The target was the glycine cleavage system H protein from Gammaproteobacteria, a small carrier that shuttles a reaction intermediate between enzymes. The binder was a 115-residue nanobody, numbered here sequentially along its chain rather than by an antibody scheme. All structures and binding effects were computed, not measured, and may be mistaken.

Target sequence: MSNLPPQLRYTESHSWVIFEDDVLLVGITDYAQNALGDIVFVESPEDGMHYQQGQQIGMIESVKTGSDIYAPVTGKVVDVNEALINSPELINEDPYSAWIYKILPASKVEIEQLLTAKDYLNLINKN

Starting nanobody: QVQLQESGGGLVQAGGSLRLSCAVSGIIISLFHMYWYRQAPGKQRELVAIISTRGNIGYADSAKGRFTISRDNTKNTVYLQMDNLKPEDTAVYYCNARIGDDRYWGQGTQVTVSS

Predicted starting complex, target first:
């Protein structure tokens, strides 16, 4: 059973999201990092670029497989976690501390539609 | 039809160097993430290096500081320069392209590092 902090919001593409200081911090869930295995490369979105909700925004590669990551909301990327350039394994160690990027959301409506921890738990248990 | 063909493998003494090449046809390599994997006998295939569409580069820990991935877009070719080779680098090395959810592999090239 994956660790799912109740204060976070989640996406069907296995991102977690938290609202802090008018921006969203975004990473991948414990479920996703377990499925990937040992992570060796993270390609973050470009700082300063705009993305539509659901648009491919980056990707993660592990020793065995890779996965694309998708924007949880429409918005502008305002920061990327440069520690992940040299230390992508931080995501394996603590996925909920290893945020990948910060995005300034265009709208509160999209945030309010994100999954709660309970809804996300139901999603991953059906798979 | 996407085709990847590796070359440049062989037998080398420990401490030596090899340069692998991956000639690609059927796609324009600058538009896709390109990869080197390897598989030693009895082991799972593992990622060695990646060069992304944006030119960002990643290495597995076993390759950092010794291996260099690069590409020549005019020749549609990806390279892996391998320096300071060790016996544990002995493996079949594969070039790979990821296109959507599909992966395309070459036939591989054998690298054997003797002590």
């Amino acid at each position: 059973m994956s660790n799912l902090p109740p204060q976070l919001r989640y996406t069907e593409s296995h991102s977690w999201v938290i609202f802090e200081d008018d921006v969203l911090l975004v990473g991948i869930t414990d479920y996703a990092q377990n499925a990937l295995g040992d992570i060796v490369f993270v390609e973050s979105p470009e700082d300063g670029m705009h993305y539509q909700q659901g648009q491919q925004i980056g990707m993660i590669e592990s020793v065995k497989t890779g996965s694309d990551i998708y924007a949880p909301v429409t918005g502008k990327v305002v920061d990327v976690n440069e520690a992940l350039i040299n230390s992508p394994e931080l995501i394996n160690e603590d996925p909920y501390s290893a945020w990948i990027y910060k995005i300034l959301p265009a709208s509160k409506v999209e945030i309010e539609q994100l999954l709660t921890a309970k809804d996300y738990l139901n999603l991953i248990n059906k798979n | 039809q996407v085709q990847l063909q590796e070359s440049g493998g062989g037998l080398v003494q420990a401490g030596g160097s090899l340069r692998l090449s991956c000639a690609v046809s059927g796609i324009i390599i600058s538009l896709f993430h390109m990869y080197w994997y390897r598989q030693a006998p009895g082991k799972q295939r593992e990622l060695v290096a990646i060069i992304s569409t944006r030119g960002n580069i990643g290495y597995a820990d076993s390759a950092k500081g010794r291996f260099t991935i690069s590409r020549d877009n005019t020749k549609n070719t990806v390279y892996l320069q391998m320096d300071n080779l060790k016996p544990e680098d002995t493996a079949v090395y594969y070039c790979n392209a990821r296109i959507g959810d599909d992966r395309y592999w070459g036939q591989g090239t054998q690298v054997t590092v003797s002590s």

The site lay mainly on target strands bearing the hydrophobic Val40, Phe41 and Met59 and the acidic Glu43, Glu61 and Asp68, with loops around Ser44 and Val63 alongside. The starting nanobody met it with His33 and Tyr35 in CDR1, Ile50, Ser52, Arg54 and Asn56 in CDR2, Arg98 and Arg103 in CDR3, and framework Leu47. Every edit was made to the binder, on the best design so far.

The call for Arg54→Phe was that predicted binding went down. This CDR2 arginine had formed salt bridges with target Glu43 and Glu46 and a hydrogen bond to the backbone of Ser44. Phenylalanine offers neither charge nor a hydrogen-bond donor, which probably suited this acidic patch poorly, and the variant could not be placed reliably on the target.

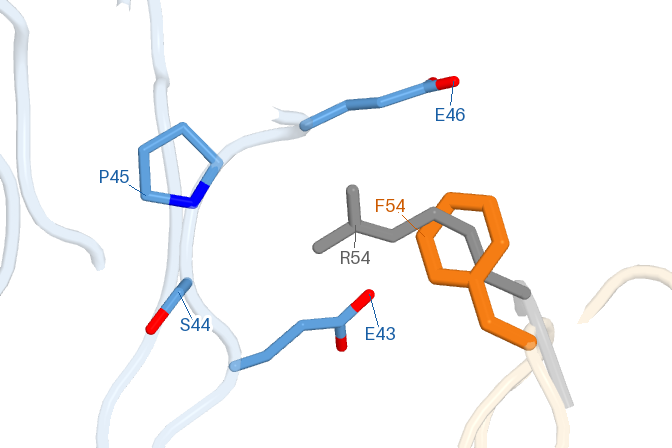
Arg54→Phe near target Glu43, Ser44 and Glu46, with the old side chain in gray, the new one in orange and target residues in blue. These views use one predicted model apiece and draw its polar contacts as dashes; a bond that most other predictions lack is treated as absent in the text.

As for the Tyr59→Asp variant, it was predicted to bind worse. The CDR2 tyrosine had only grazed target Val40, so lost contact hardly explained why the binding mode became uncertain. Adding negative charge against an acidic target, or disturbing the nanobody's own packing, may have been responsible.

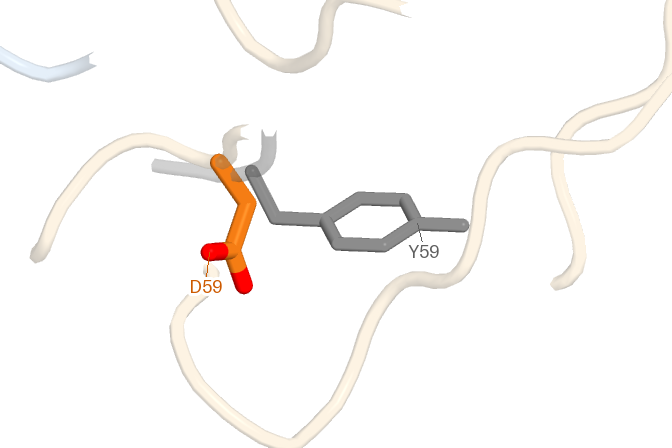
Tyr59→Asp, with no target residue close enough to be drawn.

With Arg98→Lys, modelled binding deteriorated. From CDR3, the arginine had bridged target Glu61 and Asp68, whereas the lysine variant had no dependable placement. Since the charge was preserved, the inference was that arginine's longer reach and broad guanidinium group mattered for spanning these carboxylates.

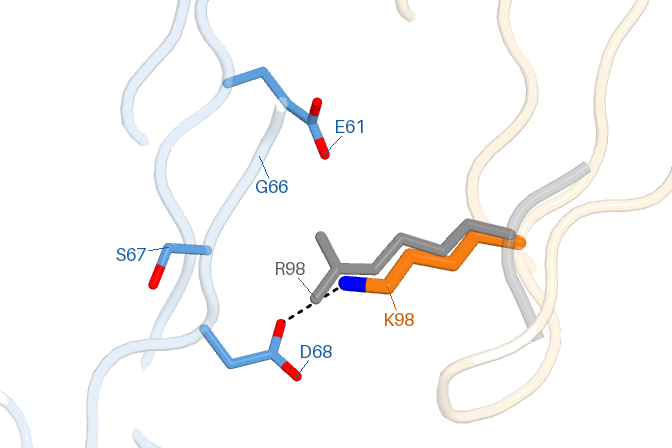
Arg98→Lys beside target Glu61, Gly66, Ser67 and Asp68.

Swapped into the starting design, Arg103→Gly boosted predicted binding. The CDR3 arginine had formed a salt bridge with target Glu61, and glycine made no lasting contact. Elsewhere, binder Ser52 came to rest against target Phe41, while binder Arg98 lost its bridge to Asp68. These contacts did not readily explain the gain, though relief of crowding around Glu61 was one possibility. Gly103 was carried forward.

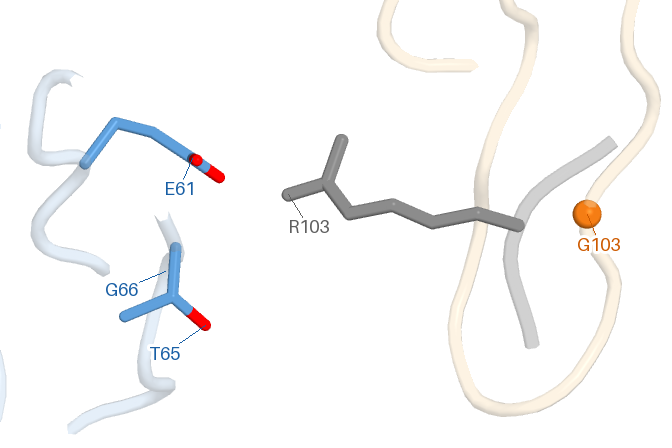
Arg103→Gly near target Glu61, Thr65 and Gly66.

Once Ile57→Val was made, the binder was expected to grip more loosely than the best design so far. Either side chain at this CDR2 position only brushed target Phe41, so the contacts left the decline unexplained. The missing methyl group may have helped support the loop.

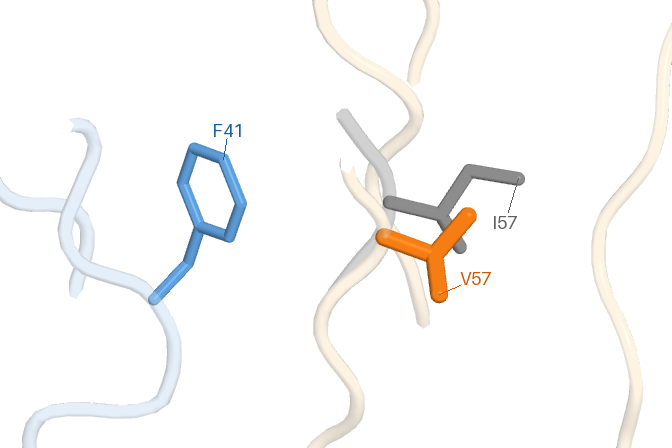
Binder Ile57→Val near target Phe41.

The computed effect of Arg54→Leu was a large reduction in binding. The arginine's salt bridges to target Glu43 and Glu46 and its bond to the Ser44 backbone were beyond leucine's chemistry, and no convincing complex emerged. As with phenylalanine, hydrophobic bulk appeared to be a poor substitute for polar contacts here.

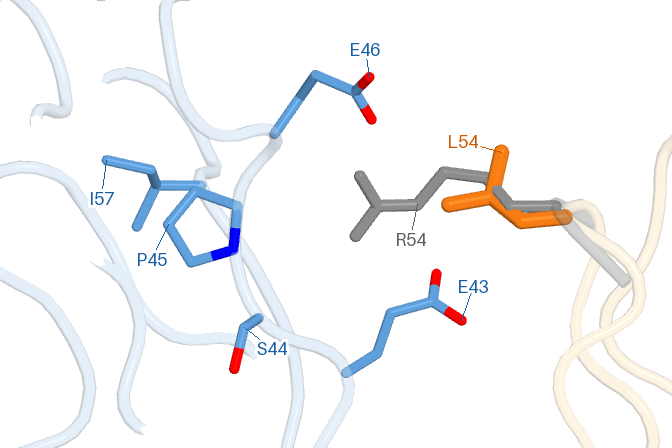
Arg54→Leu beside target Glu43, Ser44, Glu46 and Ile57.

For Tyr35→Phe, the prediction was flat. The CDR1 tyrosine had both lain against target Glu61 and hydrogen-bonded to it, while phenylalanine kept only the packing. The hydroxyl apparently contributed little on balance, perhaps because its bond barely repaid the cost of shedding water. Tyrosine stayed for the time being.

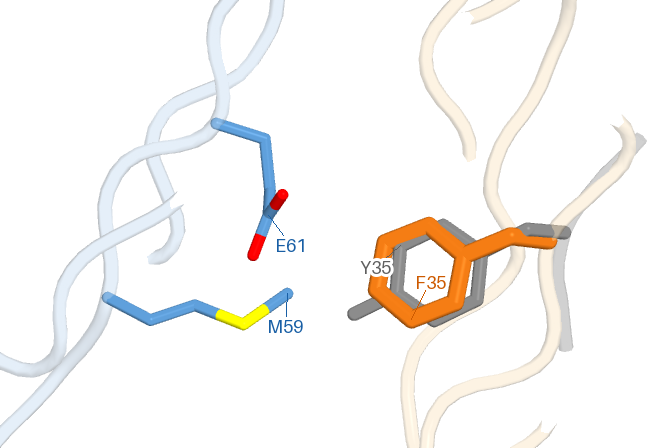
Tyr35→Phe beside target Met59 and Glu61.

The Tyr35→His variant was predicted to bind better. Histidine retained the hydrogen bond to target Glu61 and gave up the packing. Around it, binder His33 gained a hydrogen bond to target Asp68, Asn56 settled against Glu43, and Arg98 against Gly66. Binder Leu47 lost contact with target Val40, as did Ser52 and Asn56 with Phe41. Given the neutral result for phenylalanine, the benefit plausibly came from a smaller polar ring letting the interface reseat. His35 was kept.

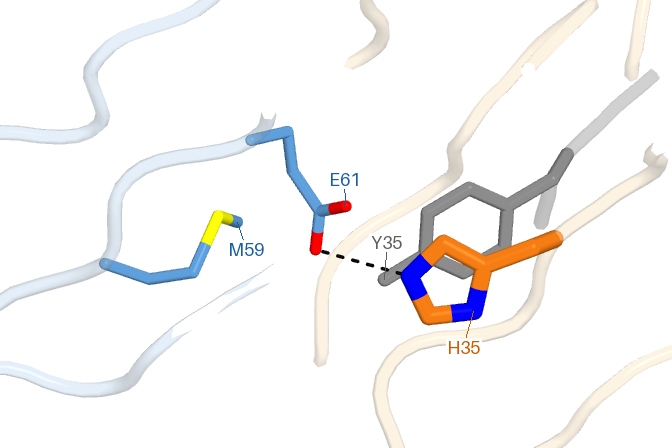
Tyr35→His beside target Met59 and Glu61.

With Ser52→Lys, modelled binding fell sharply. The small CDR2 serine had hydrogen-bonded to target Glu43, and the variant found no trustworthy position. Although lysine's charge complements glutamate, its long side chain probably could not fit where serine had sat.

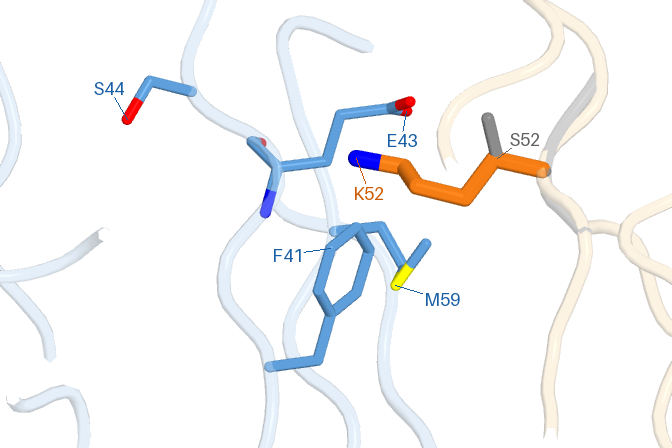
Ser52→Lys, laid onto the earlier design's pose, near target Phe41, Glu43, Ser44 and Met59.

Introduced into the best design so far, Ile50→Met left predicted binding about the same. Both residues lay against target Phe41, Met59 and Glu61, suggesting that this CDR2 position accepted a branched or a flexible hydrophobic side chain of similar size. The edit was not adopted at this stage.

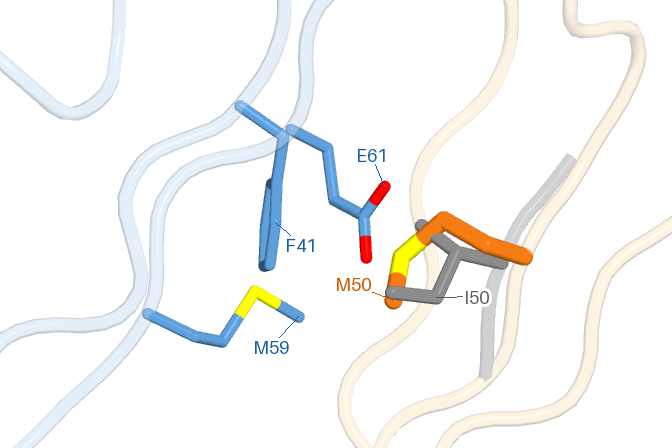
Ile50→Met against target Phe41, Met59 and Glu61.

After Arg98→Tyr, the binder was expected to hold the target far more loosely. In the best design so far, the arginine again bridged target Glu61 and Asp68, and it also leaned on Gly66 and Ser67. Tyrosine still touched Gly66 and hydrogen-bonded to the Ser67 backbone, but the salt bridges were gone. Together with the lysine result, this pointed to a need for both arginine's charge and its shape.

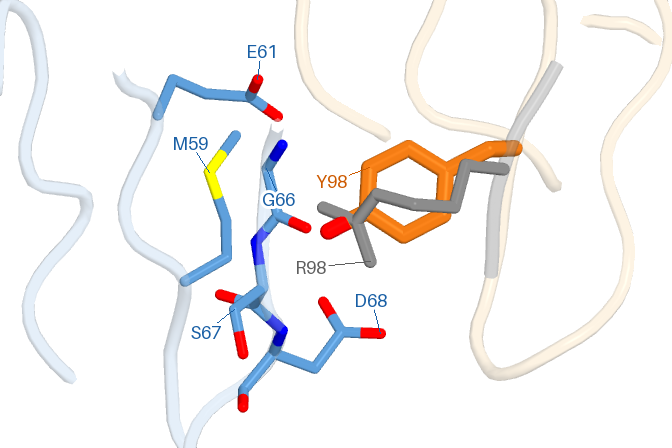
Arg98→Tyr near target Glu61, Gly66, Ser67 and Asp68.

The computed effect of Arg54→Lys + Arg98→Asp was a steep drop in binding. By now Arg54 paired with target Glu43 and bonded to the backbones of target Ser44 and Ile57, an arrangement lysine might struggle to reproduce. Aspartate at 98 would set a negative charge near target Glu61 and Asp68. The complex was left unresolved, and although repulsion was a likely contributor, the edits' effects could not be separated.

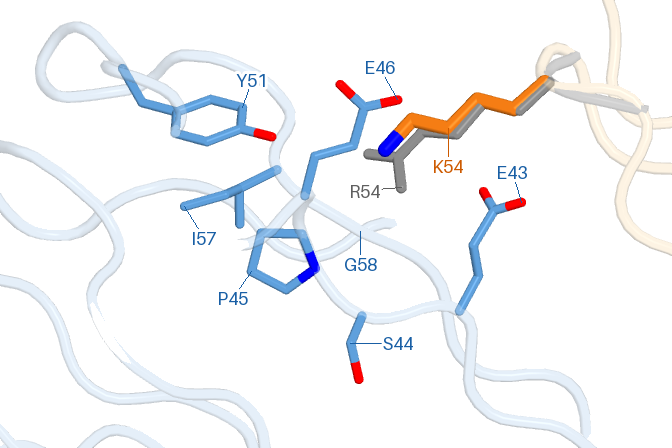
Arg54→Lys from the paired variant, laid onto the earlier design's pose, near target Glu43, Ser44, Glu46 and Ile57.

The call for Gly58→Glu was that predicted binding went far down. This CDR2 glycine had made only glancing contact with target Phe41, and the variant had no well-defined binding mode. A carboxylate was probably unwelcome beside the hydrophobic Val40 and Phe41 of an already acidic target.

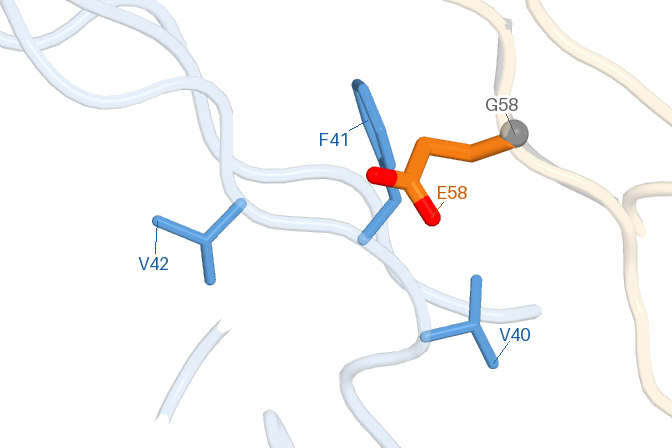
Binder Gly58→Glu, laid onto the earlier design's pose, near target Val40, Phe41 and Val42.

As for the His33→Leu variant, it was predicted to bind much worse. The CDR1 histidine had rested on target Met59 while hydrogen-bonding to Gln56 and Asp68. Leucine might have suited the methionine but could not satisfy the polar partners, which may be why the nanobody could no longer be positioned with confidence.

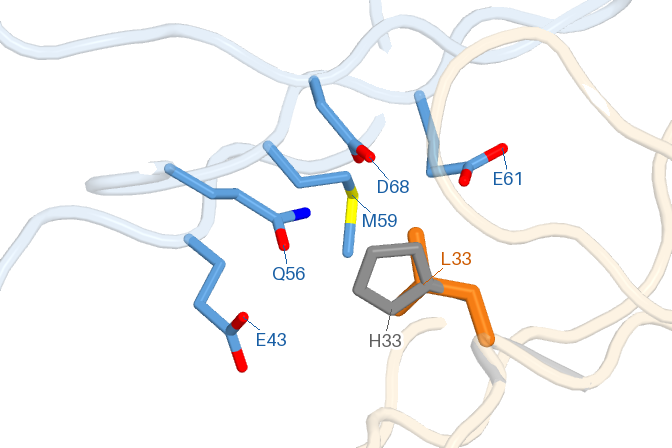
His33→Leu, laid onto the earlier design's pose, near target Gln56, Met59 and Asp68.

With Arg54→Tyr + Asn56→Ser, modelled binding deteriorated severely. Both original CDR2 residues had engaged target Glu43, the arginine by a salt bridge and the asparagine by a hydrogen bond and packing. Tyrosine removed the charge, serine shortened the reach, and no reliable complex resulted. The loss resembled the earlier ones at position 54, but the share due to Ser56 was unknown.

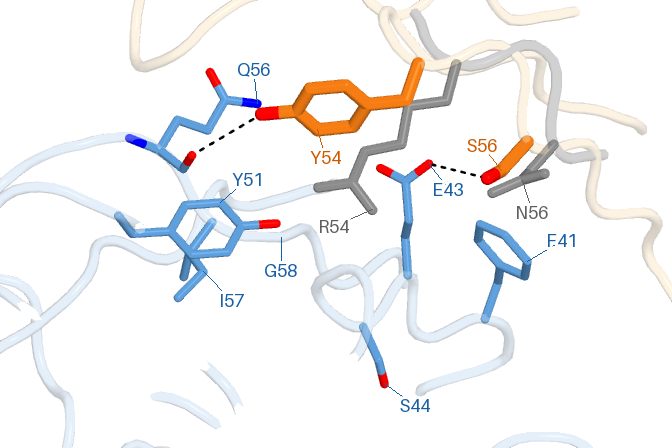
Arg54→Tyr + Asn56→Ser near target Phe41, Glu43, Ser44 and Ile57.

Swapped into the best design so far, Ile50→Met + Gly58→Tyr greatly boosted predicted binding. Methionine kept isoleucine's contacts with target Phe41, Met59 and Glu61. Tyrosine laid its ring against target Val40 and Phe41, covering hydrophobic surface that glycine had left largely unused. Because Ile50→Met alone had been neutral in the same background, the tyrosine probably supplied most of the gain, though cooperation between them remained possible. Both edits were carried forward.

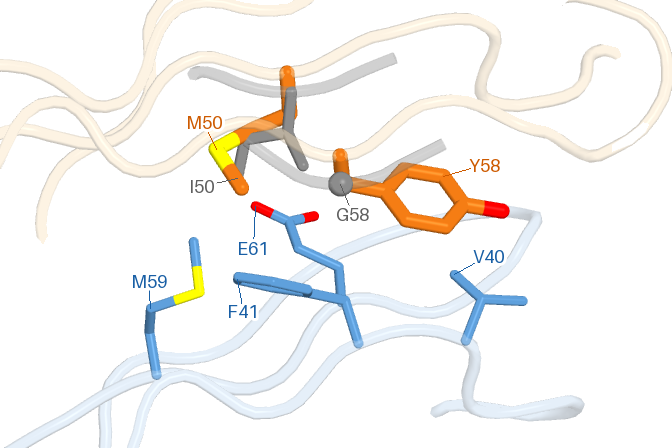
Ile50→Met + Gly58→Tyr against target Val40, Phe41, Met59 and Glu61.

Once Tyr58→Arg was made, the binder was expected to grip much more loosely than the best design so far. Arginine still lay against target Phe41, but exchanged the packing on Val40 for a hydrogen bond to its backbone. With glutamate also poor here, the patch appeared to favor a broad aromatic surface over a charge of either sign.

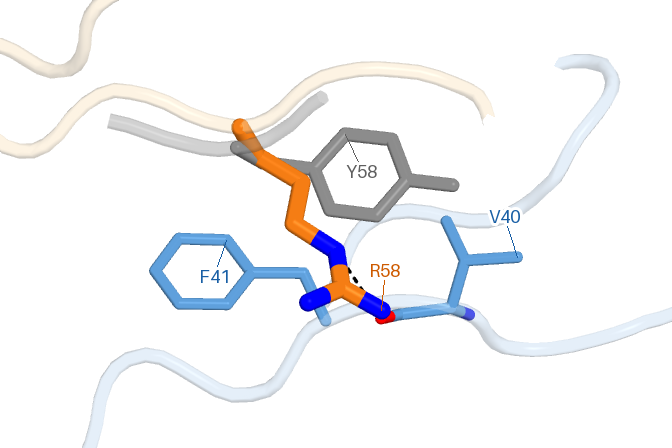
Tyr58→Arg beside target Val40 and Phe41.

The computed effect of Ile57→Thr + Tyr58→Thr was a large loss of binding. The binder's Ile57 had scarcely reached target Phe41, whereas Tyr58 had covered Val40 and Phe41, and the variant's placement became doubtful. Threonine was probably too small to replace the ring. However, even valine had been unfavorable at 57, so either edit could have contributed.

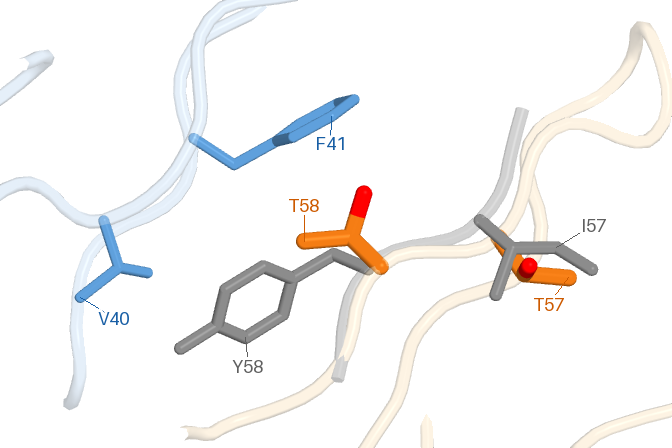
Ile57→Thr + Tyr58→Thr, laid onto the earlier design's pose, near target Val40 and Phe41.

The best design overall carried Tyr35→His + Ile50→Met + Gly58→Tyr + Arg103→Gly. It was predicted to bind far better than the starting nanobody, and its interface was modelled with confidence.

Final nanobody: QVQLQESGGGLVQAGGSLRLSCAVSGIIISLFHMHWYRQAPGKQRELVAMISTRGNIYYADSAKGRFTISRDNTKNTVYLQMDNLKPEDTAVYYCNARIGDDGYWGQGTQVTVSS

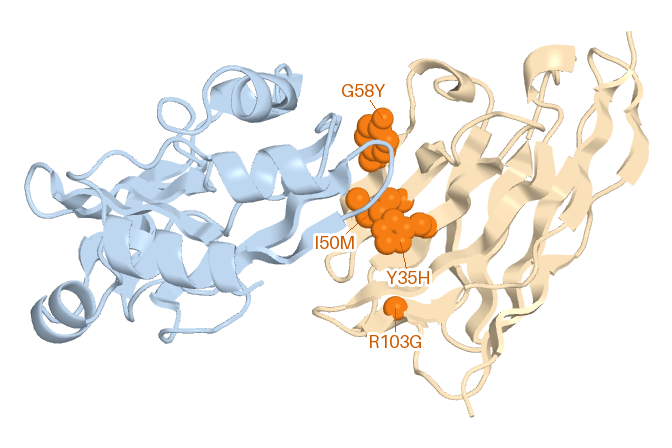
The whole final complex, with the target in pale blue, the binder in pale orange and side chains that differ from the start as orange spheres.

Overall, the predictions favored a binder that covered the target's hydrophobic patch and met the neighboring acids with well-fitted polar groups. Target Val40 and Phe41 were best served by an aromatic ring at binder position 58, with isoleucine or methionine at 50 lying across Phe41, Met59 and Glu61. Target Glu43 called for arginine at 54, supported by a small serine at 52 and by Asn56. Target Glu61 and Asp68 called for arginine at 98, with histidines at 35 and 33 as hydrogen-bond partners. Binder Leu47 and Tyr37 met the target's Val63–Lys64 loop, and Gly100 bonded to Asp68 through its backbone, but these positions went untested.

The predictions disfavored replacing Arg54 or Arg98, even with lysine at 98, as well as a long side chain at 52, leucine at 33, either charge at 58, and aspartate at 59. They also favored keeping the binder's Ile57 and Tyr59 despite their slight contact. Extra positive charge was no general remedy for this acidic site: glycine outperformed arginine at 103, and arginine was favored at 54 and 98, where it could engage carboxylates and target backbone together.